Side-chain swaps in a minibinder for a MobA-like protein

The target is a bacterial MobA-like NTP transferase domain-containing protein.

Target sequence: MKAVILAAGRGSRLQDLTAEQPKPLARLAGKPLLEWQLQALESAGVDAVHLVSGYCREALESYGHSRLYNAHWATSNMVRSLLRADSLLSSGSTLVCYGDIVYRPDIVRDLIASQAPLSITYDLDWWDLWSARFEDPLSDAETFRQQAGQLLGIGEKAARREEIEGQYMGLLKFTAEGWSQVKALLAEMSDAQIDKLDMTSLLRALLQAGTAIAAVAVRGGWVEVDNPSDIALYEQRIAQPGWSHDWRG

Starting binder sequence: RSAYLIILEERRAAVEALLEEFRRDRRNGRGRHRSRRRRDWYDDDDADEAWEELLRAVLRLLERRAQAQQR

Here is the predicted structure of the unmutated complex.
């Protein structure tokens, strides 16, 4: 099993923590986010982890099996970074990981086990995490709907908690077939349109095109780091045993 | 007619209806698209415009598949 970590973005909301390094090198509990991911992926049986680099790519030179550069990192969204991994995604099943998450190895194993063309993980216990991170969890949340492990809807403005059946985690699995379906859609778009395309918009469009996307349920065991207050919160929570979103395993 | 062609036709109709509903909502000031990360480099109008263009790309794809199936 191979994986690609999308590490091209600056992560400016981390302020000074990303002034001279990309977001995956920000430290959480004494270790860079990237190193937490590499440890979890290796423990789950991933034997080749590649990086898509951009902002401050020099800092990533010692990490991963290879580095794929998105030269347009400052002016493009995440799908353009994903396209740098086209040869990997076309050659066989590949995990795709956001650069700002950390997760337990068992979550990776659950995702690897999915055989759908595309698969994503989602956190059923997201409310506990978002309530700790934000005064109003709905201010930073989007709709998510599934039935029987199939994604039905994602990425719309949510008015009520019930419209959010879980939190999409930025952890995906593509088969070569699933990737070919992505490319068939992208072939109908200009470069400028692709440059603006984020991952949840891509997933929404693939659903409309009839692509099957598995939604793999998890409960806690992961966090997302977006700002310095997230880091402080998580380090305080893991000082006590048994926190639901402790990613360490 | 193949079952695949019937499914494609039904999906094209569903996407056309969704696009019309989205266009109507935009004319009435009820845009629905939102990034949970807060805007990094696009505003809400750019996001709504990008979504409309993406739905049109889906329609083009479904039309191309239907044409290929009829041959």
């Amino acid at each position: 099993m191979k994986a690609v970590i999308l590490a091209a973005g600056r992560g400016s909301r981390l302020q000074d923590l990303t002034a001279e390094q990309p977001k995956p090198l920000a430290r959480l509990a004494g270790k860079p986010l990237l190193e937490w991911q590499l440890q979890a992926l290796e423990s789950a049986g991933v034997d080749a982890v590649h990086l898509v680099s951009g902002y401050c790519r020099e800092a990533l030179e010692s990490y991963g099996h290879s580095r794929l550069y998105n030269a347009h990192w400052a002016t493009s969204n995440m799908v353009r970074s994903l396209l740098r991994a086209d040869s990997l995604l076309s050659s066989g099943s590949t995990l795709v990981c956001y650069g700002d998450i950390v997760y337990r190895p068992d979550i990776v194993r659950d995702l690897i086990a999915s055989q759908a063309p595309l698969s994503i993980t989602y956190d059923l216990d997201w409310w506990d995490l978002w309530s700790a991170r934000f005064e109003d969890p709905l201010s930073d949340a989007e709709t998510f709907r599934q039935q029987a492990g199939q994604l039905l809807g994602i990425g719309e403005k949510a008015a009520r908690r019930e419209e959010i059946e879980g939190q999409y985690m930025g952890l995906l699995k593509f088969t070569a077939e699933g990737w070919s379906q992505v490319k068939a859609l992208l072939a109908e778009m200009s470069d400028a349109q692709i440059d603006k395309l984020d991952m949840t918009s891509l997933l929404r469009a693939l659903l409309q095109a009839g692509t099957a996307i598995a939604a793999v349920a998890v409960r806690g065991g992961w966090v997302e780091v977006d700002n310095p207050s997230d880091i402080a919160l998580y380090e305080q929570r893991i000082a006590q045993p048994g926190w639901s979103h402790d990613w360490r395993g | 007619r193949s079952a695949y062609l019937i499914i494609l036709e039904e999906r094209r109709a569903a996407v056309e209806a969704l696009l019309e509903e989205f266009r109507r909502d935009r004319r009435n000031g009820r845009g629905r698209h939102r990034s949970r990360r807060r805007r990094d480099w696009y505003d809400d109008d750019d996001a709504d415009e990008a979504w409309e263009e993406l739905l049109r790309a889906v329609l083009r794809l479904l039309e191309r598949r239907a044409q290929a199936q009829q041959r």

Nothing here was measured: every structure and outcome is a computed prediction.

Round 1. W41H/E53L ranked level with the starting design, which remained the reference. In the binder's loop, Trp41 had rested against target Ser76, whereas the smaller histidine found no lasting partner. In the second helix, leucine lay against target Gln193 just as Glu53 had. Neither the large ring nor the negative charge seemed essential, although new loop contacts with target Asp140 and Glu142 may have offset a loss.

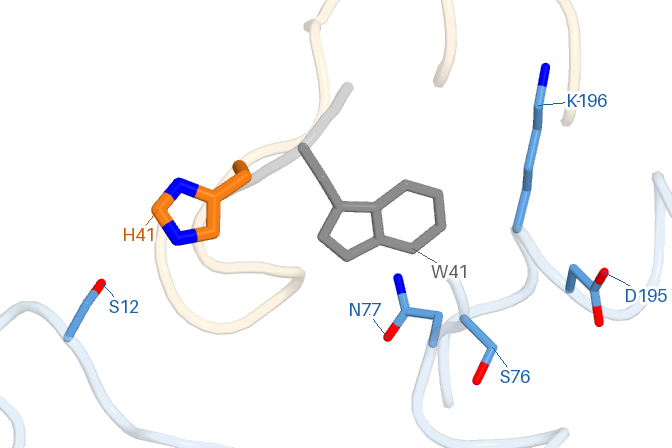
W41H beside target Ser76, Asn77 and Lys196, with the old side chain gray, the new one orange and target residues blue. Only one of the repeated predictions is pictured each time, with dashes for its possible hydrogen bonds; a bond that most other predictions lack is treated as absent in the text.

Round 2. D40Q left predicted binding essentially unchanged and was not kept. Asp40 in the binder's loop had formed a salt bridge with target Arg13, and the neutral glutamine made no stable contact. Exposed ion pairs often contribute little because water competes for both charges, which may have applied here.

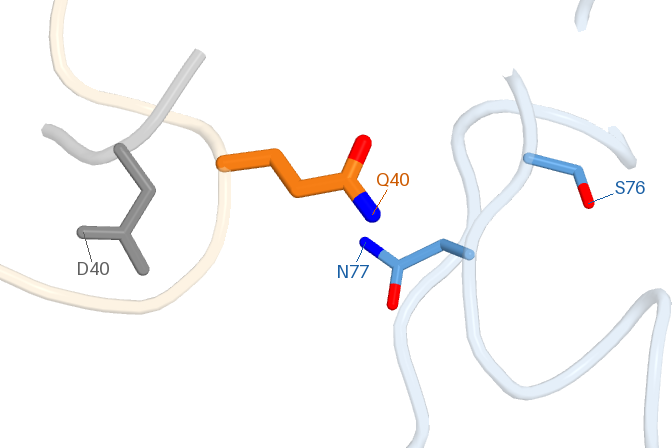
D40Q near target Ser76 and Asn77, with the old binder laid onto the new pose.

Round 3. R32K/W41D scored about even with the reference, which stayed in place. Binder Arg32 had only grazed target Lys157, and lysine lost that contact. Aspartate at loop position 41 gave up the packing on target Ser76, and the binder's pose shifted. Two quite different replacements now suggested that Trp41 was dispensable.

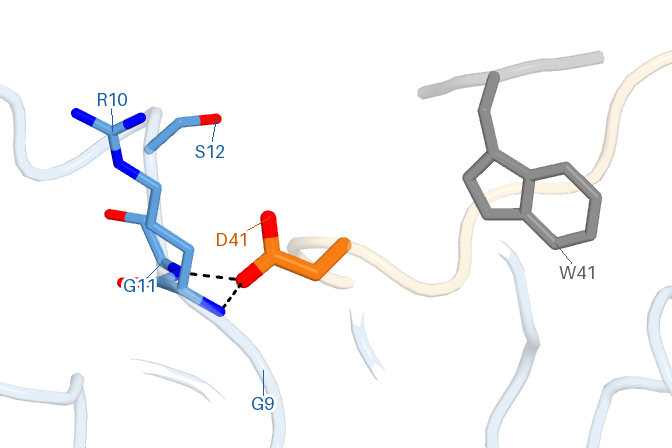
W41D near target Gly9, Arg10, Gly11 and Ser12, with the old binder laid onto the new pose.

Round 4. R32K/V58Y was predicted to weaken binding and was dropped. Val58, in the binder's second helix, had nestled against target Ala205, Gln208 and Ala209. Tyrosine traded Ala205 for Leu185, while nearby binder Leu61 lost Leu185 and Arg60 lost its salt bridge to target Glu188. Binder Lys32 gained a backbone hydrogen bond with target Lys157. Since R32K had been tolerated in round 3, crowding by the bulky ring was the likelier cause, though V58Y was never tested alone.

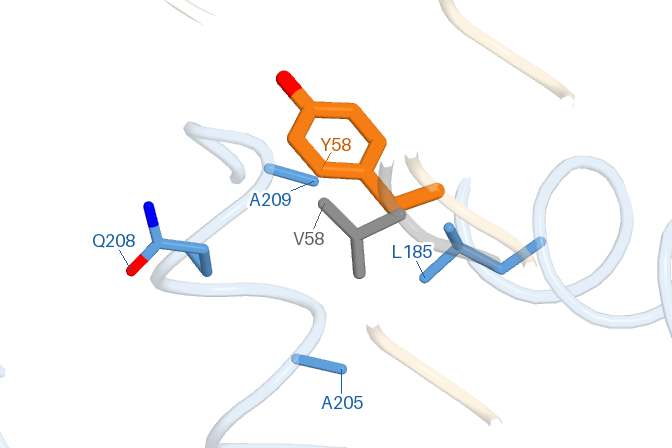
V58Y among target Leu185, Ala205, Gln208 and Ala209.

Round 5. Y42M/A50Q ranked higher and became the reference. Ala50 in the binder's second helix had made no lasting contact, but the longer glutamine could donate a hydrogen bond to the backbone of target Lys196. In the loop, Met42 merely brushed Lys196, where Tyr42 had packed against it. Binder Trp51 also picked up target Gln208. The new hydrogen bond was a plausible source of the gain, but the two swaps could not be separated.

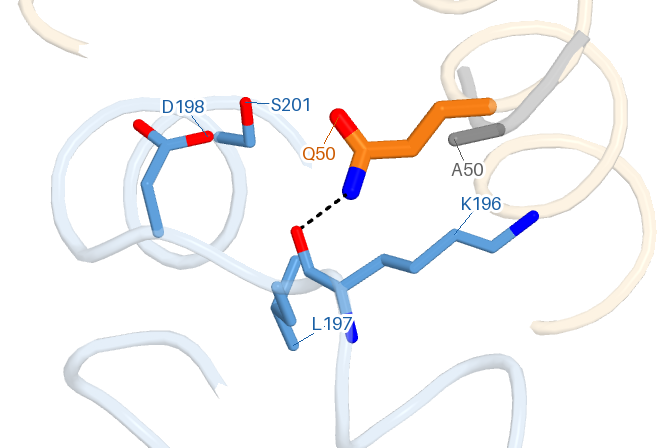
A50Q beside target Lys196, Leu197, Asp198 and Ser201.

Round 6. W51Y/L54N made no clear difference to predicted binding and was set aside. In the binder's second helix, Trp51 had covered target Arg204, Ala205 and Gln208, while tyrosine reached only Arg204. Binder Leu54 had sat against target Met189, Leu197, Ser201 and Ala205, and asparagine instead formed a hydrogen bond to Gln193. Losing so much nonpolar packing would usually be costly. The new bond, with binder Ala57 settling onto target Met189, may have compensated.

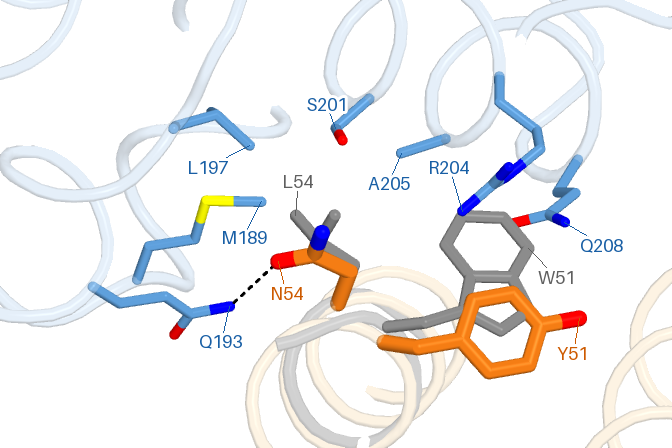
W51Y/L54N facing target Met189, Gln193, Leu197, Ser201, Arg204, Ala205 and Gln208.

Round 7. With L18H the ranking held steady, and so did the reference. Leu18 in the binder's first helix had leaned on target Gln208, which the more polar histidine scarcely reached. Close packing from this position appeared to be optional.

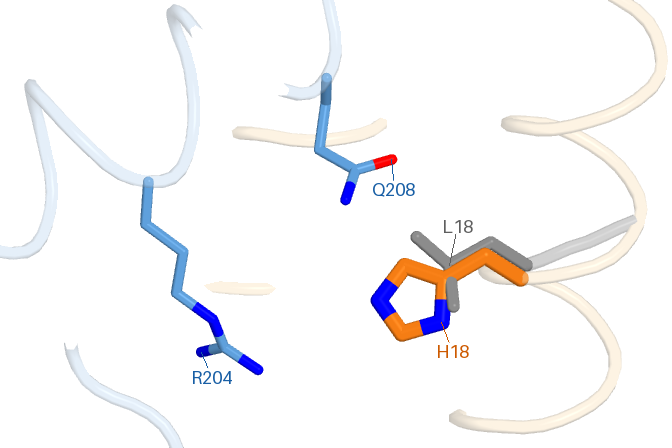
L18H near target Arg204 and Gln208.

Round 8. V15A scored below the reference and was discarded. Binder Val15, about a helical turn from Leu18, had also packed on target Gln208, and alanine was too short to stay in touch. Unlike in round 7, the loss mattered. The branched valine probably covered the nonpolar stem of the glutamine, and it may also have supported the binder's own fold.

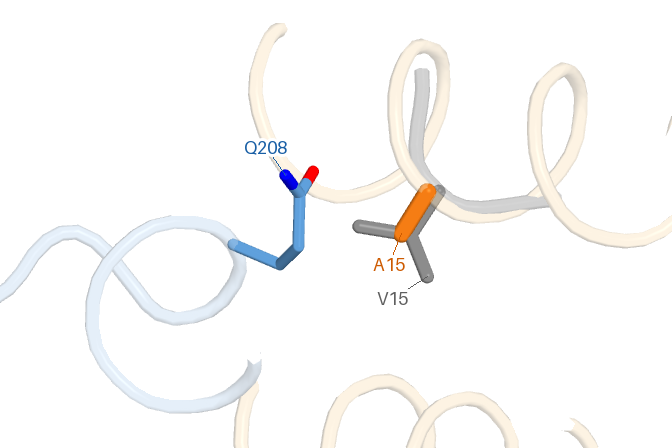
V15A opposite target Gln208.

Round 9. E53D/L61M ranked neither better nor worse and was not carried forward. Both swaps were conservative and lay in the binder's second helix. Asp53 kept the packing on target Gln193 and added a hydrogen bond to it. Met61 retained the leucine's contacts with target Ala184 and Leu185 and extended to Ala209. This nonpolar patch seemed to accept either side chain, but the extra contacts brought no net benefit.

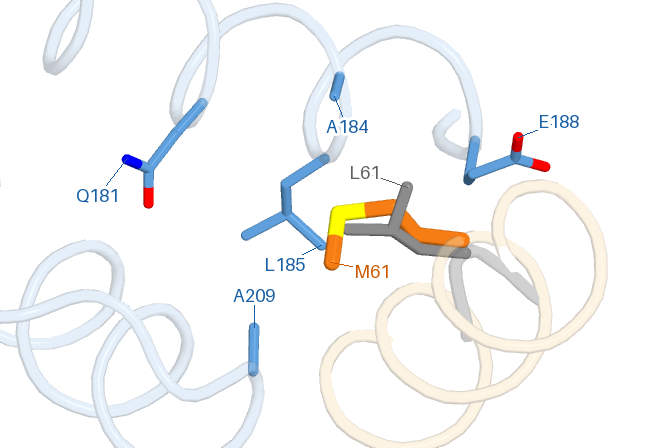
L61M beside target Ala184, Leu185, Glu188 and Ala209.

Round 10. R39M was predicted to boost binding, and this design took over as the reference. Arg39 in the binder's loop had lacked a steady partner, whereas methionine packed against target Thr75, Ser76, Asn77 and Lys196. A flexible, uncharged side chain probably suited this spot because it could settle in without bringing a positive charge close to the lysine. Binder Arg32 also gained salt bridges with target Glu156 and Glu163 and a hydrogen bond to the Lys157 backbone, although binder Arg60 lost its bridge to target Glu188.

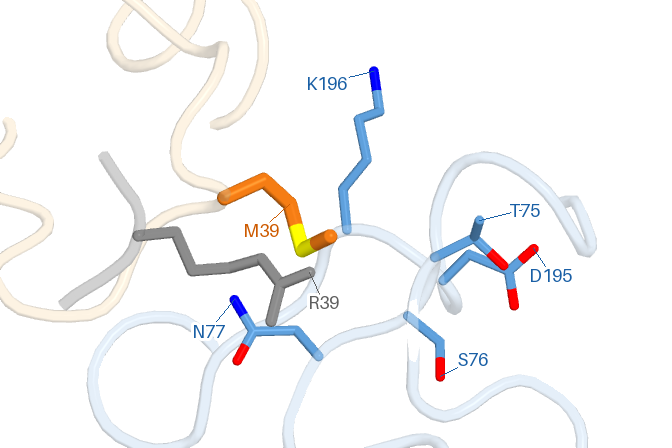
R39M among target Thr75, Ser76, Asn77 and Lys196, with the old binder laid onto the new pose.

Round 11. R60V/R64K ranked lower, so the round 10 design stayed. Both positions faced target Glu188 from the binder's second helix. Valine still packed there but could not replace the hydrogen bond from Arg60 to the Glu188 backbone, while Lys64 preserved the salt bridge. Farther off, binder Arg32 lost its links to target Glu163 and the Lys157 backbone. Either loss could have contributed, and neither swap was isolated.

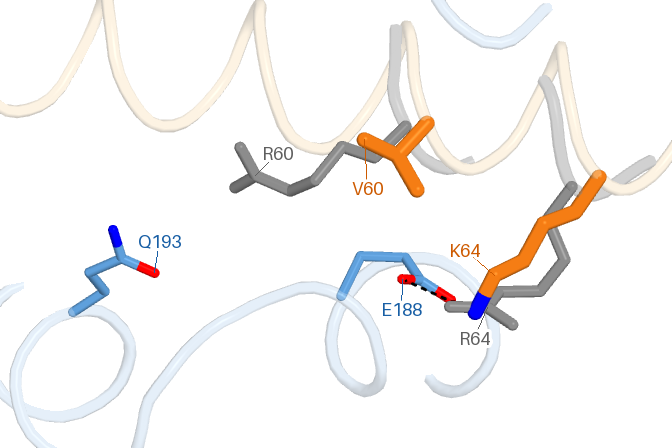
R60V/R64K near target Glu188 and Gln193.

Round 12. R11W was predicted to diminish binding sharply and was rejected. Arg11 in the binder's first helix had only skimmed target Leu207, Gln208 and Gly210. Tryptophan packed on Gln208 and Gly210 and formed a hydrogen bond to the Gln208 backbone. However, the pose shifted, and binder Arg32 lost its hold on target Lys157 and Glu163. The rigid ring apparently won local contacts at the expense of the loop's fit.

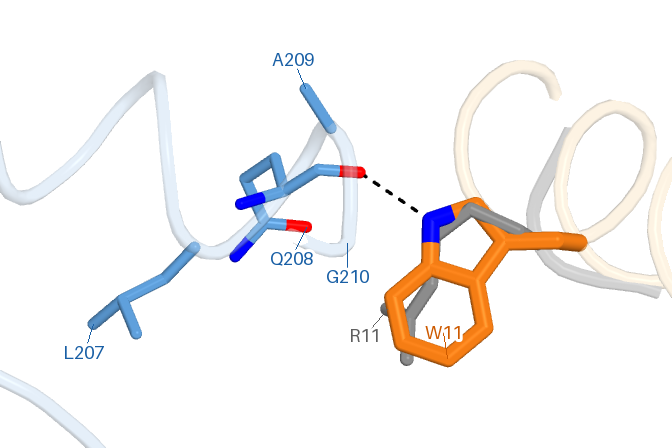
R11W against target Leu207, Gln208, Ala209 and Gly210.

Round 13. R11W/R37H scored far below the reference and was also dropped. Binder Trp11 made the same contacts as in round 12, and Arg32 again lost its bonds to target Lys157. In the binder's loop, His37 kept the contacts of Arg37 with target Asn77 and Tyr98 and added Asp198, but lost the salt bridges to Asp100 and Glu224. A short, mostly neutral histidine is a poor match for those acids. Still, R11W alone had caused a large drop, so the cost of R37H remained unknown.

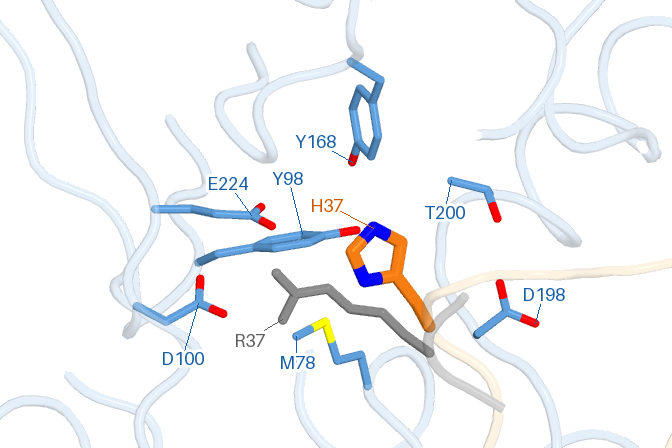
R37H among target Tyr98, Asp100, Asp198 and Glu224.

Round 14. R38Y ranked worse and was not adopted. Arg38 in the binder's loop had made only glancing contact with target Asn77, while tyrosine packed on Glu142 and Asp198. Binder Arg60 regained its salt bridge to target Glu188, but Arg32 let go of target Lys157 and Glu163. Seating an aromatic ring among acidic residues may have pulled the loop out of its preferred arrangement.

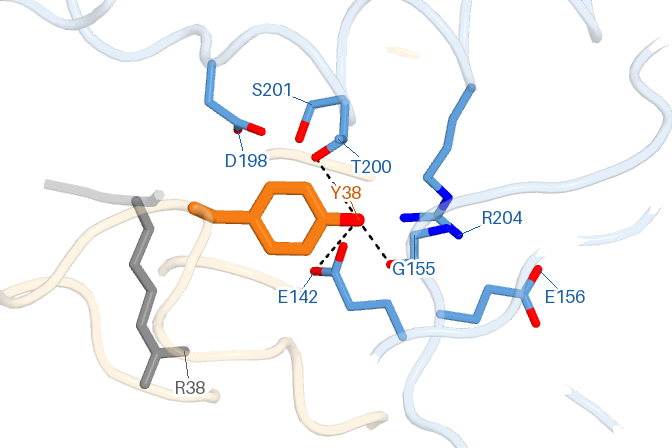
R38Y near target Glu142, Glu156 and Asp198.

Round 15. A14G/H33N was predicted to weaken binding, leaving the reference unchanged. Position 14, in the binder's first helix, had no steady target contact before or after, though glycine tends to destabilize helices. In the loop, His33 had hydrogen-bonded to target Ser201 and Arg204, and asparagine kept only Arg204. Neighboring binder Arg34 lost contacts with target Ala141, Gly155 and Glu156, while Arg36 gained salt bridges to target Glu142 and Asp198. A looser helix, a rearranged loop or both could explain the decline.

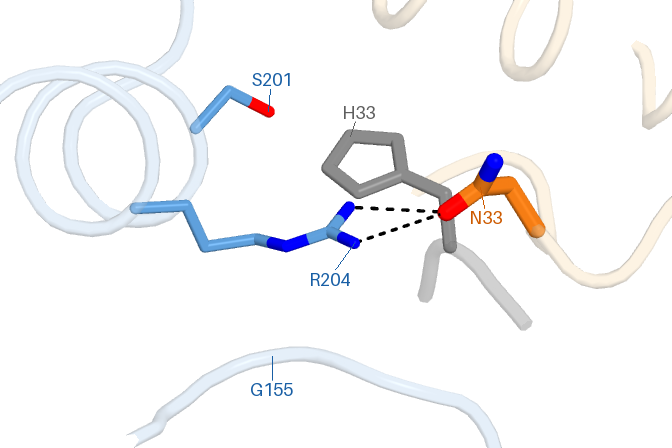
H33N beside target Gly155, Ser201 and Arg204.

The best design overall came from round 10. It carried R39M/Y42M/A50Q and ranked far higher than the start, with a confidently predicted interface.

Final binder sequence: RSAYLIILEERRAAVEALLEEFRRDRRNGRGRHRSRRRMDWMDDDDADEQWEELLRAVLRLLERRAQAQQR

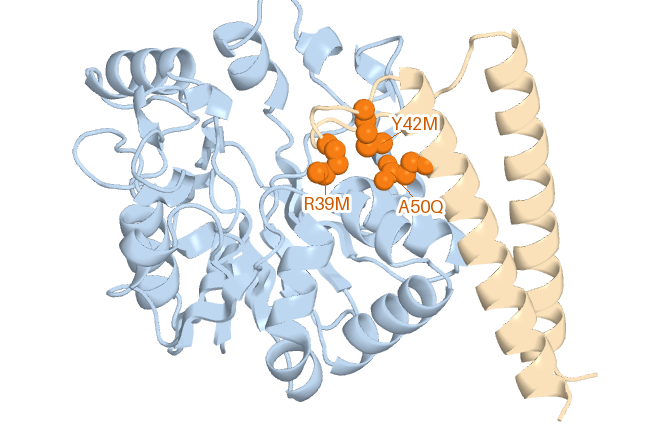
The final complex, with the target pale blue, the binder pale orange and side chains that differ from the start as orange spheres.

For this target, the predictions favor a binder that combines compact helical packing with an arginine-rich loop. On the helices, they favor valine at binder positions 15 and 58, against target Gln208 and its neighbors, and leucine or methionine at 61, against target Ala184 and Leu185. Hydrogen-bond donors at 50 and 60 reach the backbones of target Lys196 and Glu188, and a positive charge at 64 pairs with Glu188, though these were only changed in pairs of swaps.

In the loop, the clearest preference is for methionine at 39, packed against target Thr75, Ser76, Asn77 and Lys196. The best model also has binder His33 bonded to target Ser201 and Arg204, Arg34 holding the target backbone, and Arg32, Arg36 and Arg37 paired with acidic target side chains. Binder positions 18, 40, 41 and 53 appear more permissive, as did 51 and 54 when changed together. The predictions argue against tryptophan at 11, alanine at 15, tyrosine at 38 and probably tyrosine at 58, and against swaps that add local contact while loosening the loop's grip around target Lys157.